Substitutions in a minibinder against a Rhizobiaceae tetratricopeptide repeat protein

The target was a tetratricopeptide repeat protein from Rhizobiaceae. Its binding site combined a largely hydrophobic helix near the N terminus with polar and charged residues from other helices and loops.

Target sequence: MSFKVVTKNAATITFAAGFLLAASLQAFAAGSEDDETAPPPKSKTTTECKDGKVWDKDKKECVKPKESGFNDDELFKAAREFAYAGQYENAITVLKLAKNQDDPRVLNYLGYSNRKAGRMELGMSYYRKALQRDENYILARSYMGQALLEQGDVQGARVQLVEIRDRGGQDTWAYRSLQQSLKGQVTY

Starting binder sequence (90 residues): GMSEEEKRRRRERNAAFFKGLLKNPVVAQVLKSMPEEEGREVLQDLKEIAANANKKMPPEEYKAFMRKAKRTARRLAYHLNKFMRALAAQ

The two are predicted to dock like this:
């Protein structure tokens, strides 16, 4: 039996099974928030360091990021703290130290930090690269939708909202944040 | 929060869920509907998730594991919606 020979009853059964599968995937993906669906809880460890230094929890001191010996995940987490504290240039400096510059998380926060620093077109370019590497990156879609809305592209922002929903993200901060911005609240 | 028994039951539920996806004929059809390289990637991720879901992990490792599992579930949901829309258009 091939895909070309689909009876009405077989198509009905496939739709029912597909609906149940979609609900199950959405329920699984709608669990607790993570790095791909929401900003983390606020943290002040690295942002209390001066001069763009990052907090080294093992040494219990602030160190220069270039001399930190941090792996990419540690660099990412420090840059993310800087970004959400409004220290966008510090975030960008740290993100550019990551060994894997094609990491969608790195690209997303380069997008976020450049956009929030006033470099909209560069920010958009990084968001598009992040989604090229991971089209299912819910938070990146939300931030790109926010950026599109800031550019006056309301329809483009709505497309991103639909794309988040279709990927099981309807019950996430990423979805709610973009939805509220589309309703007239300040963009994130 | 969560007790050790609750964590164990969660691992068992997640393992059963992903093992079930590997046996689900709709999932097989959705994987075939993707570009070959992407379908192979998703299948490999599903197998890895199913194989590791019942393992006890340090908290940071578990967080990364769940991030990959949720991302894979969202990716499969996206292709399922595409598959279902294409089927409806026939």
């Amino acid at each position: 039996m091939s895909f070309k020979v689909v009876t009405k009853n077989a198509a009905t059964i496939t739709f029912a099974a597909g609906f149940l599968l979609a609900a199950s995937l959405q329920a699984f993906a709608a669990g607790s928030e993570d790095d791909e669906t929401a900003p983390p809880p606020k943290s002040k460890t690295t942002t209390e360091c001066k001069d763009g230094k990052v907090w080294d929890k093992d040494k219990k001191e602030c160190v220069k990021p270039k001399e930190s010996g941090f792996n990419d995940d540690e660099l990412f987490k420090a840059a993310r703290e800087f970004a959400y504290a409004g220290q966008y240039e510090n975030a960008i400096t740290v993100l550019k130290l990551a060994k894997n510059q094609d990491d969608p998380r790195v690209l997303n926060y380069l997008g976020y930090s450049n956009r929030k620093a006033g470099r909209m077109e560069l920010g958009m370019s990084y968001y598009r690269k992040a989604l090229q590497r991971d089209e299912n990156y819910i938070l990146a879609r939300s931030y790109m939708g926010q950026a599109l809305l800031e550019q006056g592209d309301v329809q483009g922002a709505r497309v991103q909202l639909v794309e988040i929903r279709d990927r099981g993200g309807q019950d996430t901060w990423a979805y709610r944040s973009l939805q509220q911005s589309l309703k007239g609240q300040v963009t994130y | 929060g969560m007790s050790e028994e609750e964590k164990r039951r969660r691992r068992e539920r997640n393992a059963a869920f992903f093992k079930g996806l590997l046996k689900n004929p709709v999932v097989a059809q959705v994987l075939k509907s993707m570009p070959e390289e992407e379908g192979r990637e998703v299948l490999q991720d599903l197998k890895e998730i199913a194989a590791n879901a019942n393992k006890k992990m340090p908290p940071e490792e578990y967080k990364a594991f769940m991030r990959k599992a949720k991302r894979t579930a969202r990716r499969l949901a996206y292709h399922l919606n595409k598959f279902m829309r294409a089927l409806a258009a026939q």

The binder's fourth helix supplied most of the starting interface, with support from its first and second helices. All structures and binding effects described here, however plausible, were computed rather than measured.

Trial 1. The starting design received Val26→Leu in helix 2 and Met84→Gln in helix 4. Val26 had rested against target Leu21, and Met84 against target Phe15 and Gly18. The pair was predicted to leave binding about as tight, and the starting design remained the current lead. Leu26 additionally reached target Ala17, while Gln84 traded packing on target Phe15 for a hydrogen bond to its backbone, so gains and losses may have cancelled.

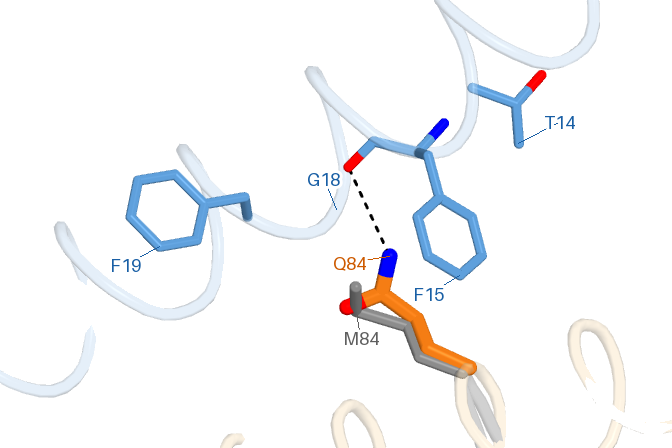
Met84→Gln near target Thr14, Phe15, Gly18 and Phe19, with the old binder superposed on the new pose, the old side chain gray, the new one orange and target residues blue. Dashes in these pictures mark polar contacts in a single prediction; some don't hold up in repeat predictions, and the text doesn't count them.

Trial 2. Ala73→Val altered a helix 4 residue that had touched target Phe28. The substitution helped predicted binding, and the variant became the current lead. Val73 contacted both Leu25 and Phe28 of the target, suggesting that its branched side chain filled space left open beside the hydrophobic helix. Nearby, binder Arg74 gained contact with target Asn136, although binder Arg67 lost a salt bridge to target Asp35.

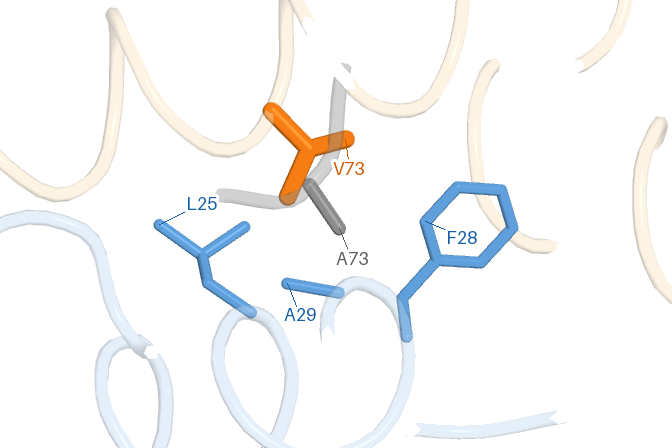
Ala73→Val with target Leu25, Phe28 and Ala29.

Trial 3. Ala77→Gln enlarged a helix 4 residue lying against target Leu25 and Arg167. Swapping in glutamine was expected to give an equally good binder, and the current lead was kept. Gln77 retained those contacts, reached target Gly168 and hydrogen-bonded to the backbone of target Gln26. The cost of desolvating and ordering a flexible amide may have offset these additions.

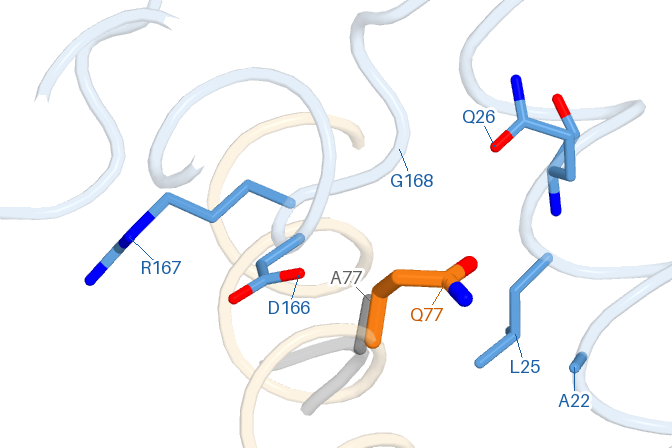
Ala77→Gln with target Ala22, Leu25, Gln26 and Asp166 to Gly168.

Trial 4. Val73→Ala was combined with Arg75→His, also in helix 4. Val73 had touched target Leu25 and Phe28, and Arg75 target Asn136. Per the model, the pair probably impaired recognition of the target, and it was discarded. His75 still met target Asn136, but Ala73 no longer reached target Leu25. Undoing the gain of trial 2 was the likely cause, though the histidine may have contributed.

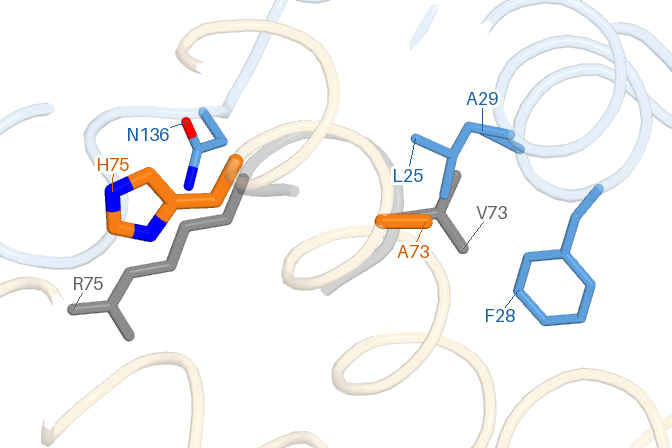
Val73→Ala and Arg75→His with target Leu25, Phe28, Ala29 and Asn136.

Trial 5. Glu37→Lys and Arg40→Lys changed helix 3 residues that had made no persistent contact with the target. The variant's modelled grip neither tightened nor loosened appreciably, and the current lead stood. Neither lysine engaged the target, which probably explained why even a charge reversal was tolerated.

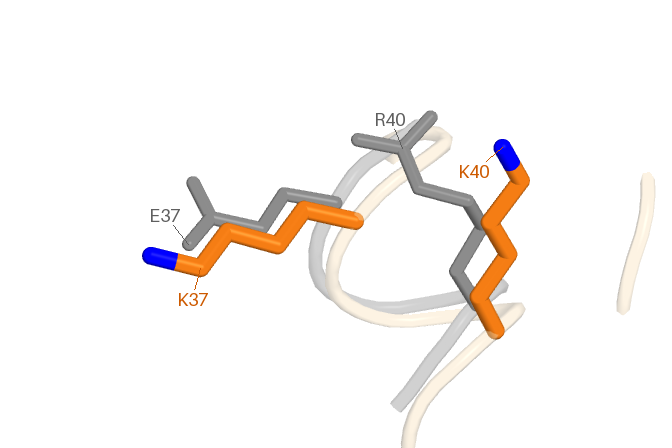
Glu37→Lys and Arg40→Lys, with no target residue near enough to be drawn.

Trial 6. Arg75→Glu reversed the charge of a residue that had leaned on target Asn136. Computed affinity turned out essentially unchanged, and the substitution was not adopted. Glu75 only grazed target Asn136, implying that neither the arginine's packing nor its positive charge had contributed much.

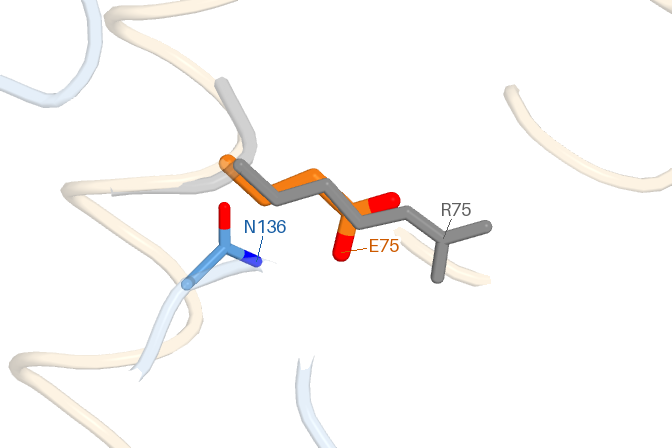
Arg75→Glu with target Asn136.

Trial 7. Ala77→Gln was paired with Leu87→Trp, near the end of helix 4. Ala77 had touched target Leu25 and Arg167, and Leu87 target Thr14 and Phe15. The binder was predicted to hold the target about as tightly, so the current lead was retained. Gln77 contacted only target Leu25 here, and Trp87 lay against target Ala11 and Phe15. The large indole apparently relocated the packing without improving it.

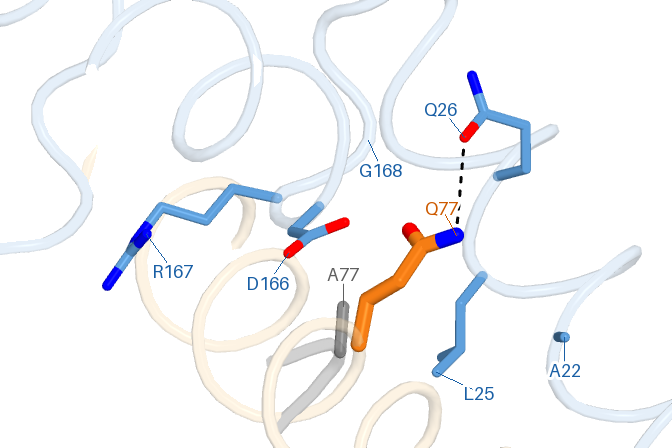
Ala77→Gln with target Ala22, Leu25, Gln26 and Asp166 to Gly168.

Trial 8. Phe18→Trp in helix 1 accompanied Arg67→Tyr in helix 4. Phe18 had rested on target Phe28, while Arg67 had touched target Glu36 and the like-charged target Arg105. The change hurt predicted binding severely and was dropped. The variant could not be placed reliably on the target, so its contacts offered no explanation and neither substitution could be singled out.

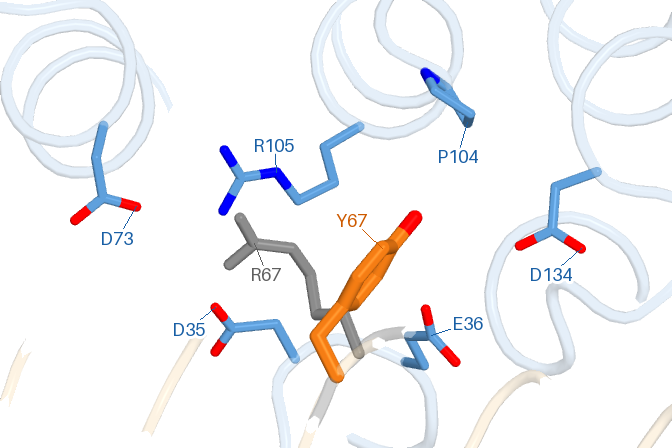
Arg67→Tyr with target Asp35, Glu36, Asp73, Pro104, Arg105 and Asp134.

Trial 9. Arg71→Lys and Tyr78→Asp were made in helix 4. Arg71 had formed salt bridges with target Glu36 and Asp134, and Tyr78 had lain against target Arg167 while sharing a backbone hydrogen bond with target Asp166. Swapping in the pair was expected to give a much weaker binder, and it was not kept. Neither new residue held a steady contact, and binder Arg74 and Ala77 also lost touch with target Arg167. An aspartate near target Asp166 may have been repelled, but the two effects were not separated.

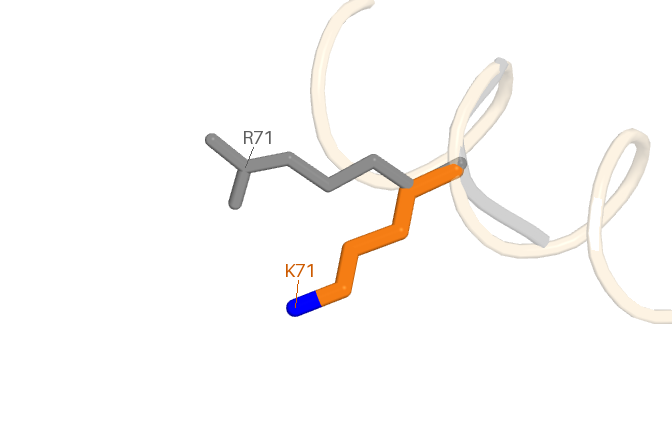
Arg71→Lys, with the old binder superposed on the new pose and no target residue near enough to be drawn.

Trial 10. Arg71→Ser was combined with Arg75→Glu. Arg71 had bridged target Glu36 and Asp134, and Arg75 had touched target Asn136. Per the model, recognition of the target was greatly enhanced, and this variant, still carrying Val73, became the current lead. Ser71 hydrogen-bonded to target Asp134 and Asn136, also engaging the latter through its backbone, whereas Glu75 only brushed that asparagine. Because Arg75→Glu alone had been neutral, serine probably drove the gain. A short hydroxyl side chain may have suited this target loop better than a long, flexible cation.

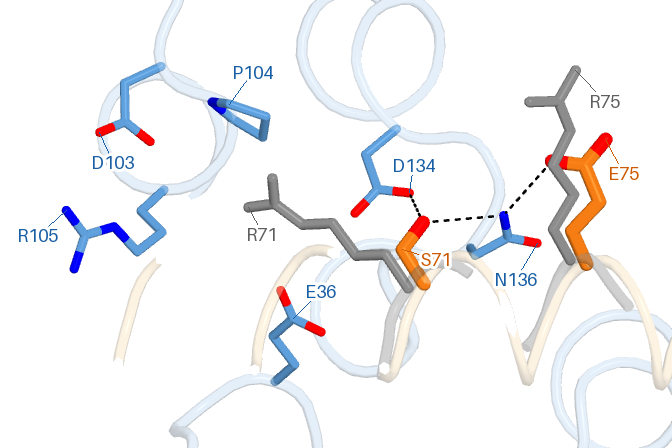
Arg71→Ser and Arg75→Glu with target Glu36, Asp103 to Arg105, Asp134 and Asn136.

Trial 11. Arg67→Leu was made together with Tyr78→Asn. Arg67 had contacted target Glu36 and Arg105, and Tyr78 target Asp166 and Arg167. The variant's predicted grip loosened sharply, and the current lead stood. Both positions disengaged from the target, and the binder shifted its pose. The long arginine, the aromatic ring or both may have helped to seat helix 4.

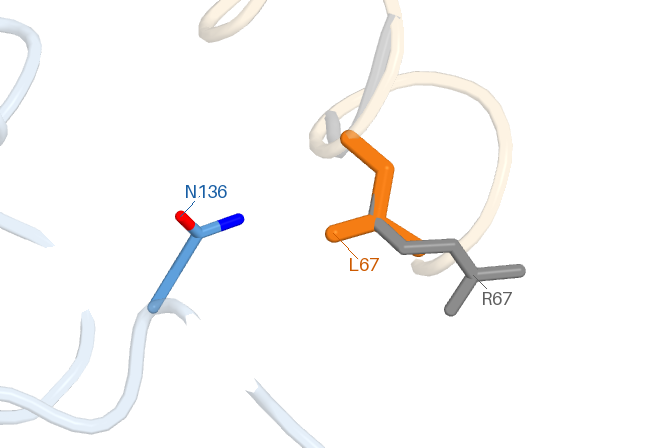
Arg67→Leu with target Asn136, the old binder being superposed on the new pose.

Trial 12. Ser71→Ala was paired with Leu87→Phe. Ser71 had hydrogen-bonded to target Asp134 and Asn136, and Leu87 had touched target Thr14 and Phe15. Computed affinity turned out far lower, and the pair was discarded. Ala71 kept only the backbone hydrogen bond to target Asn136. Phe87 retained the leucine's partners, although binder Phe83 lost contact with target Thr14. Removal of the hydroxyl was a plausible cause, but an effect of the phenylalanine was not excluded.

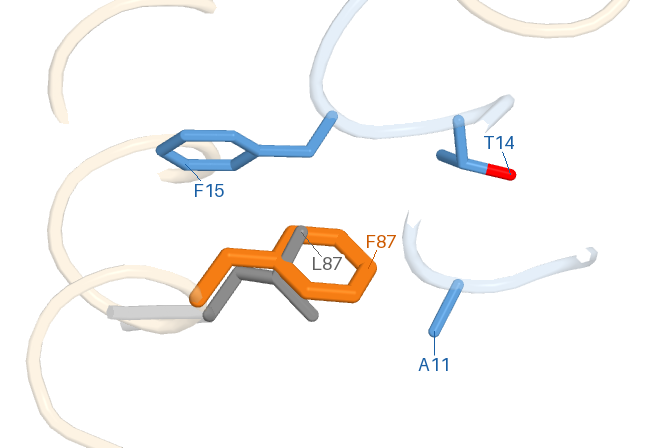
Leu87→Phe with target Ala11, Thr14 and Phe15.

Trial 13. Val26→Ile accompanied Ala77→Gln. Val26 had touched target Ala17 and Leu21, and Ala77 target Leu25 and Arg167. The pair was predicted to leave the binder holding the target more tightly, and both substitutions entered the current lead. Ile26 kept the valine's partners, while Gln77 added target Ala22 and Gly168. Binder Arg74 exchanged packing on target Arg167 for a hydrogen bond to its backbone, and binder Tyr78 gained packing on target Asp166. Since Gln77 had been neutral in an earlier lead, the gain could have come from isoleucine, the glutamine's new context or both.

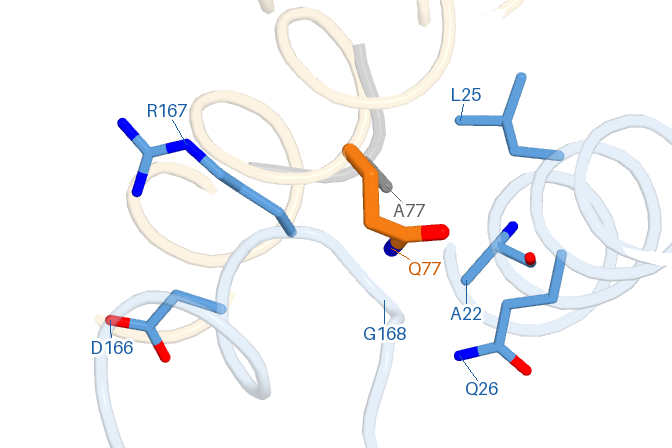
Ala77→Gln with target Ala22, Leu25, Gln26 and Asp166 to Gly168.

Trial 14. The binder received Glu36→Lys in helix 3 and Ser71→Arg. Its Glu36 had made no lasting target contact, whereas Ser71 had hydrogen-bonded to target Asp134 and Asn136. The change hurt modelled binding greatly and was rejected. Lys36 remained unengaged, and Arg71 restored salt bridges to target Glu36 and Asp134. However, binder Arg74 and Tyr78 lost their hydrogen bonds to target Arg167 and Asp166, respectively. The salt bridges apparently could not make up for the serine's close polar fit.

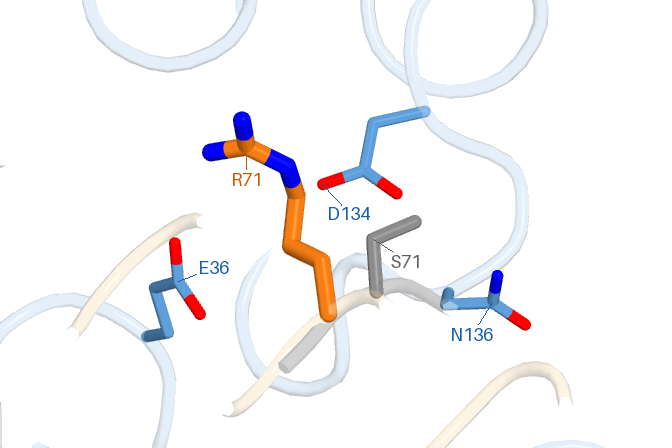
Ser71→Arg with target Glu36, Asp134 and Asn136.

Trial 15. Ser71→Arg was combined with Ala89→Ser at the end of helix 4. Ser71 had engaged target Asp134 and Asn136, while Ala89 had no stable target partner. Predicted affinity turned out far lower, and the current lead was kept. Ser89 stayed unengaged, and Arg71 lay against target Asp134, retaining only the backbone hydrogen bond to target Asn136. Together with trials 10 and 14, this pointed to the replacement of Ser71 as the likely cause.

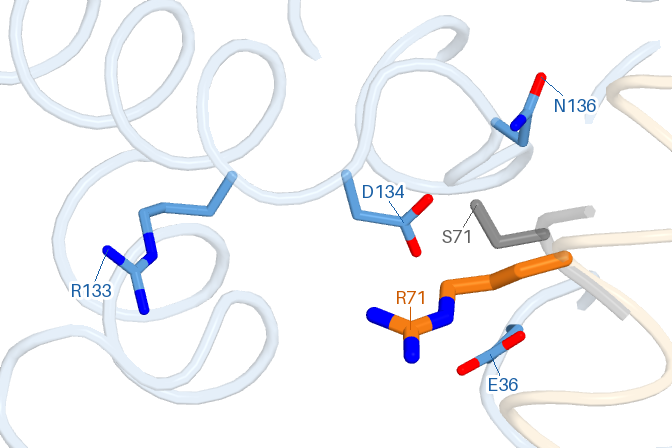
Ser71→Arg with target Glu36, Arg133, Asp134 and Asn136.

The best design overall came from trial 13 and carried Val26→Ile, Arg71→Ser, Ala73→Val, Arg75→Glu and Ala77→Gln. It was predicted to bind far better than the starting design, with a confidently modelled interface.

Final binder sequence: GMSEEEKRRRRERNAAFFKGLLKNPIVAQVLKSMPEEEGREVLQDLKEIAANANKKMPPEEYKAFMRKAKSTVRELQYHLNKFMRALAAQ

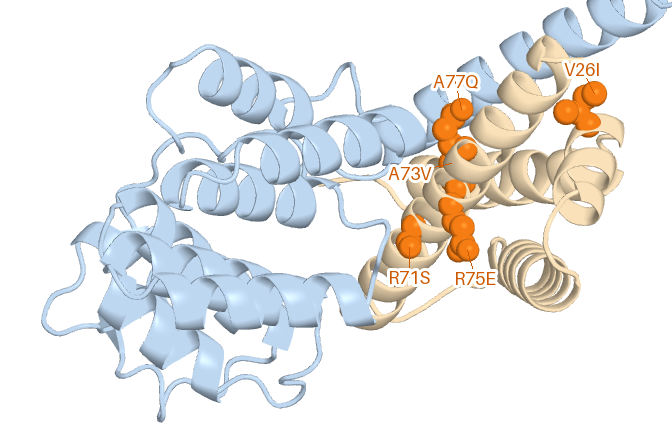
The final complex, with the target pale blue, the binder pale orange and side chains differing from the start as orange spheres.

The predictions favored a binder that covered the target's hydrophobic helix with nonpolar side chains. Binder Phe17, Phe18, Leu21, Met66, Ala69, Val73 and Leu76 gathered around target Leu25 and Phe28, with valine preferred to alanine at position 73. Binder Ile26, Val27, Leu80, Met84, Leu87 and Ala88 covered the stretch from target Thr14 to Ala22. Gln77 spanned this helix and target Arg167, but was favored only alongside Ile26.

On the polar side, the clearest predicted preference was for a small hydrogen-bonding serine at binder position 71, facing target Asp134 and Asn136. Binder Arg74, Tyr78, Asn81 and Arg85 held the region around target Asp166 and Arg167, while binder positions 37, 40 and 75 tolerated change. The predictions argued against arginine at position 71, despite its salt bridges. Less certainly, because the evidence came only from paired substitutions, they also argued against alanine or lysine there, small polar replacements for Tyr78, and the replacements tried for Arg67 and Phe18.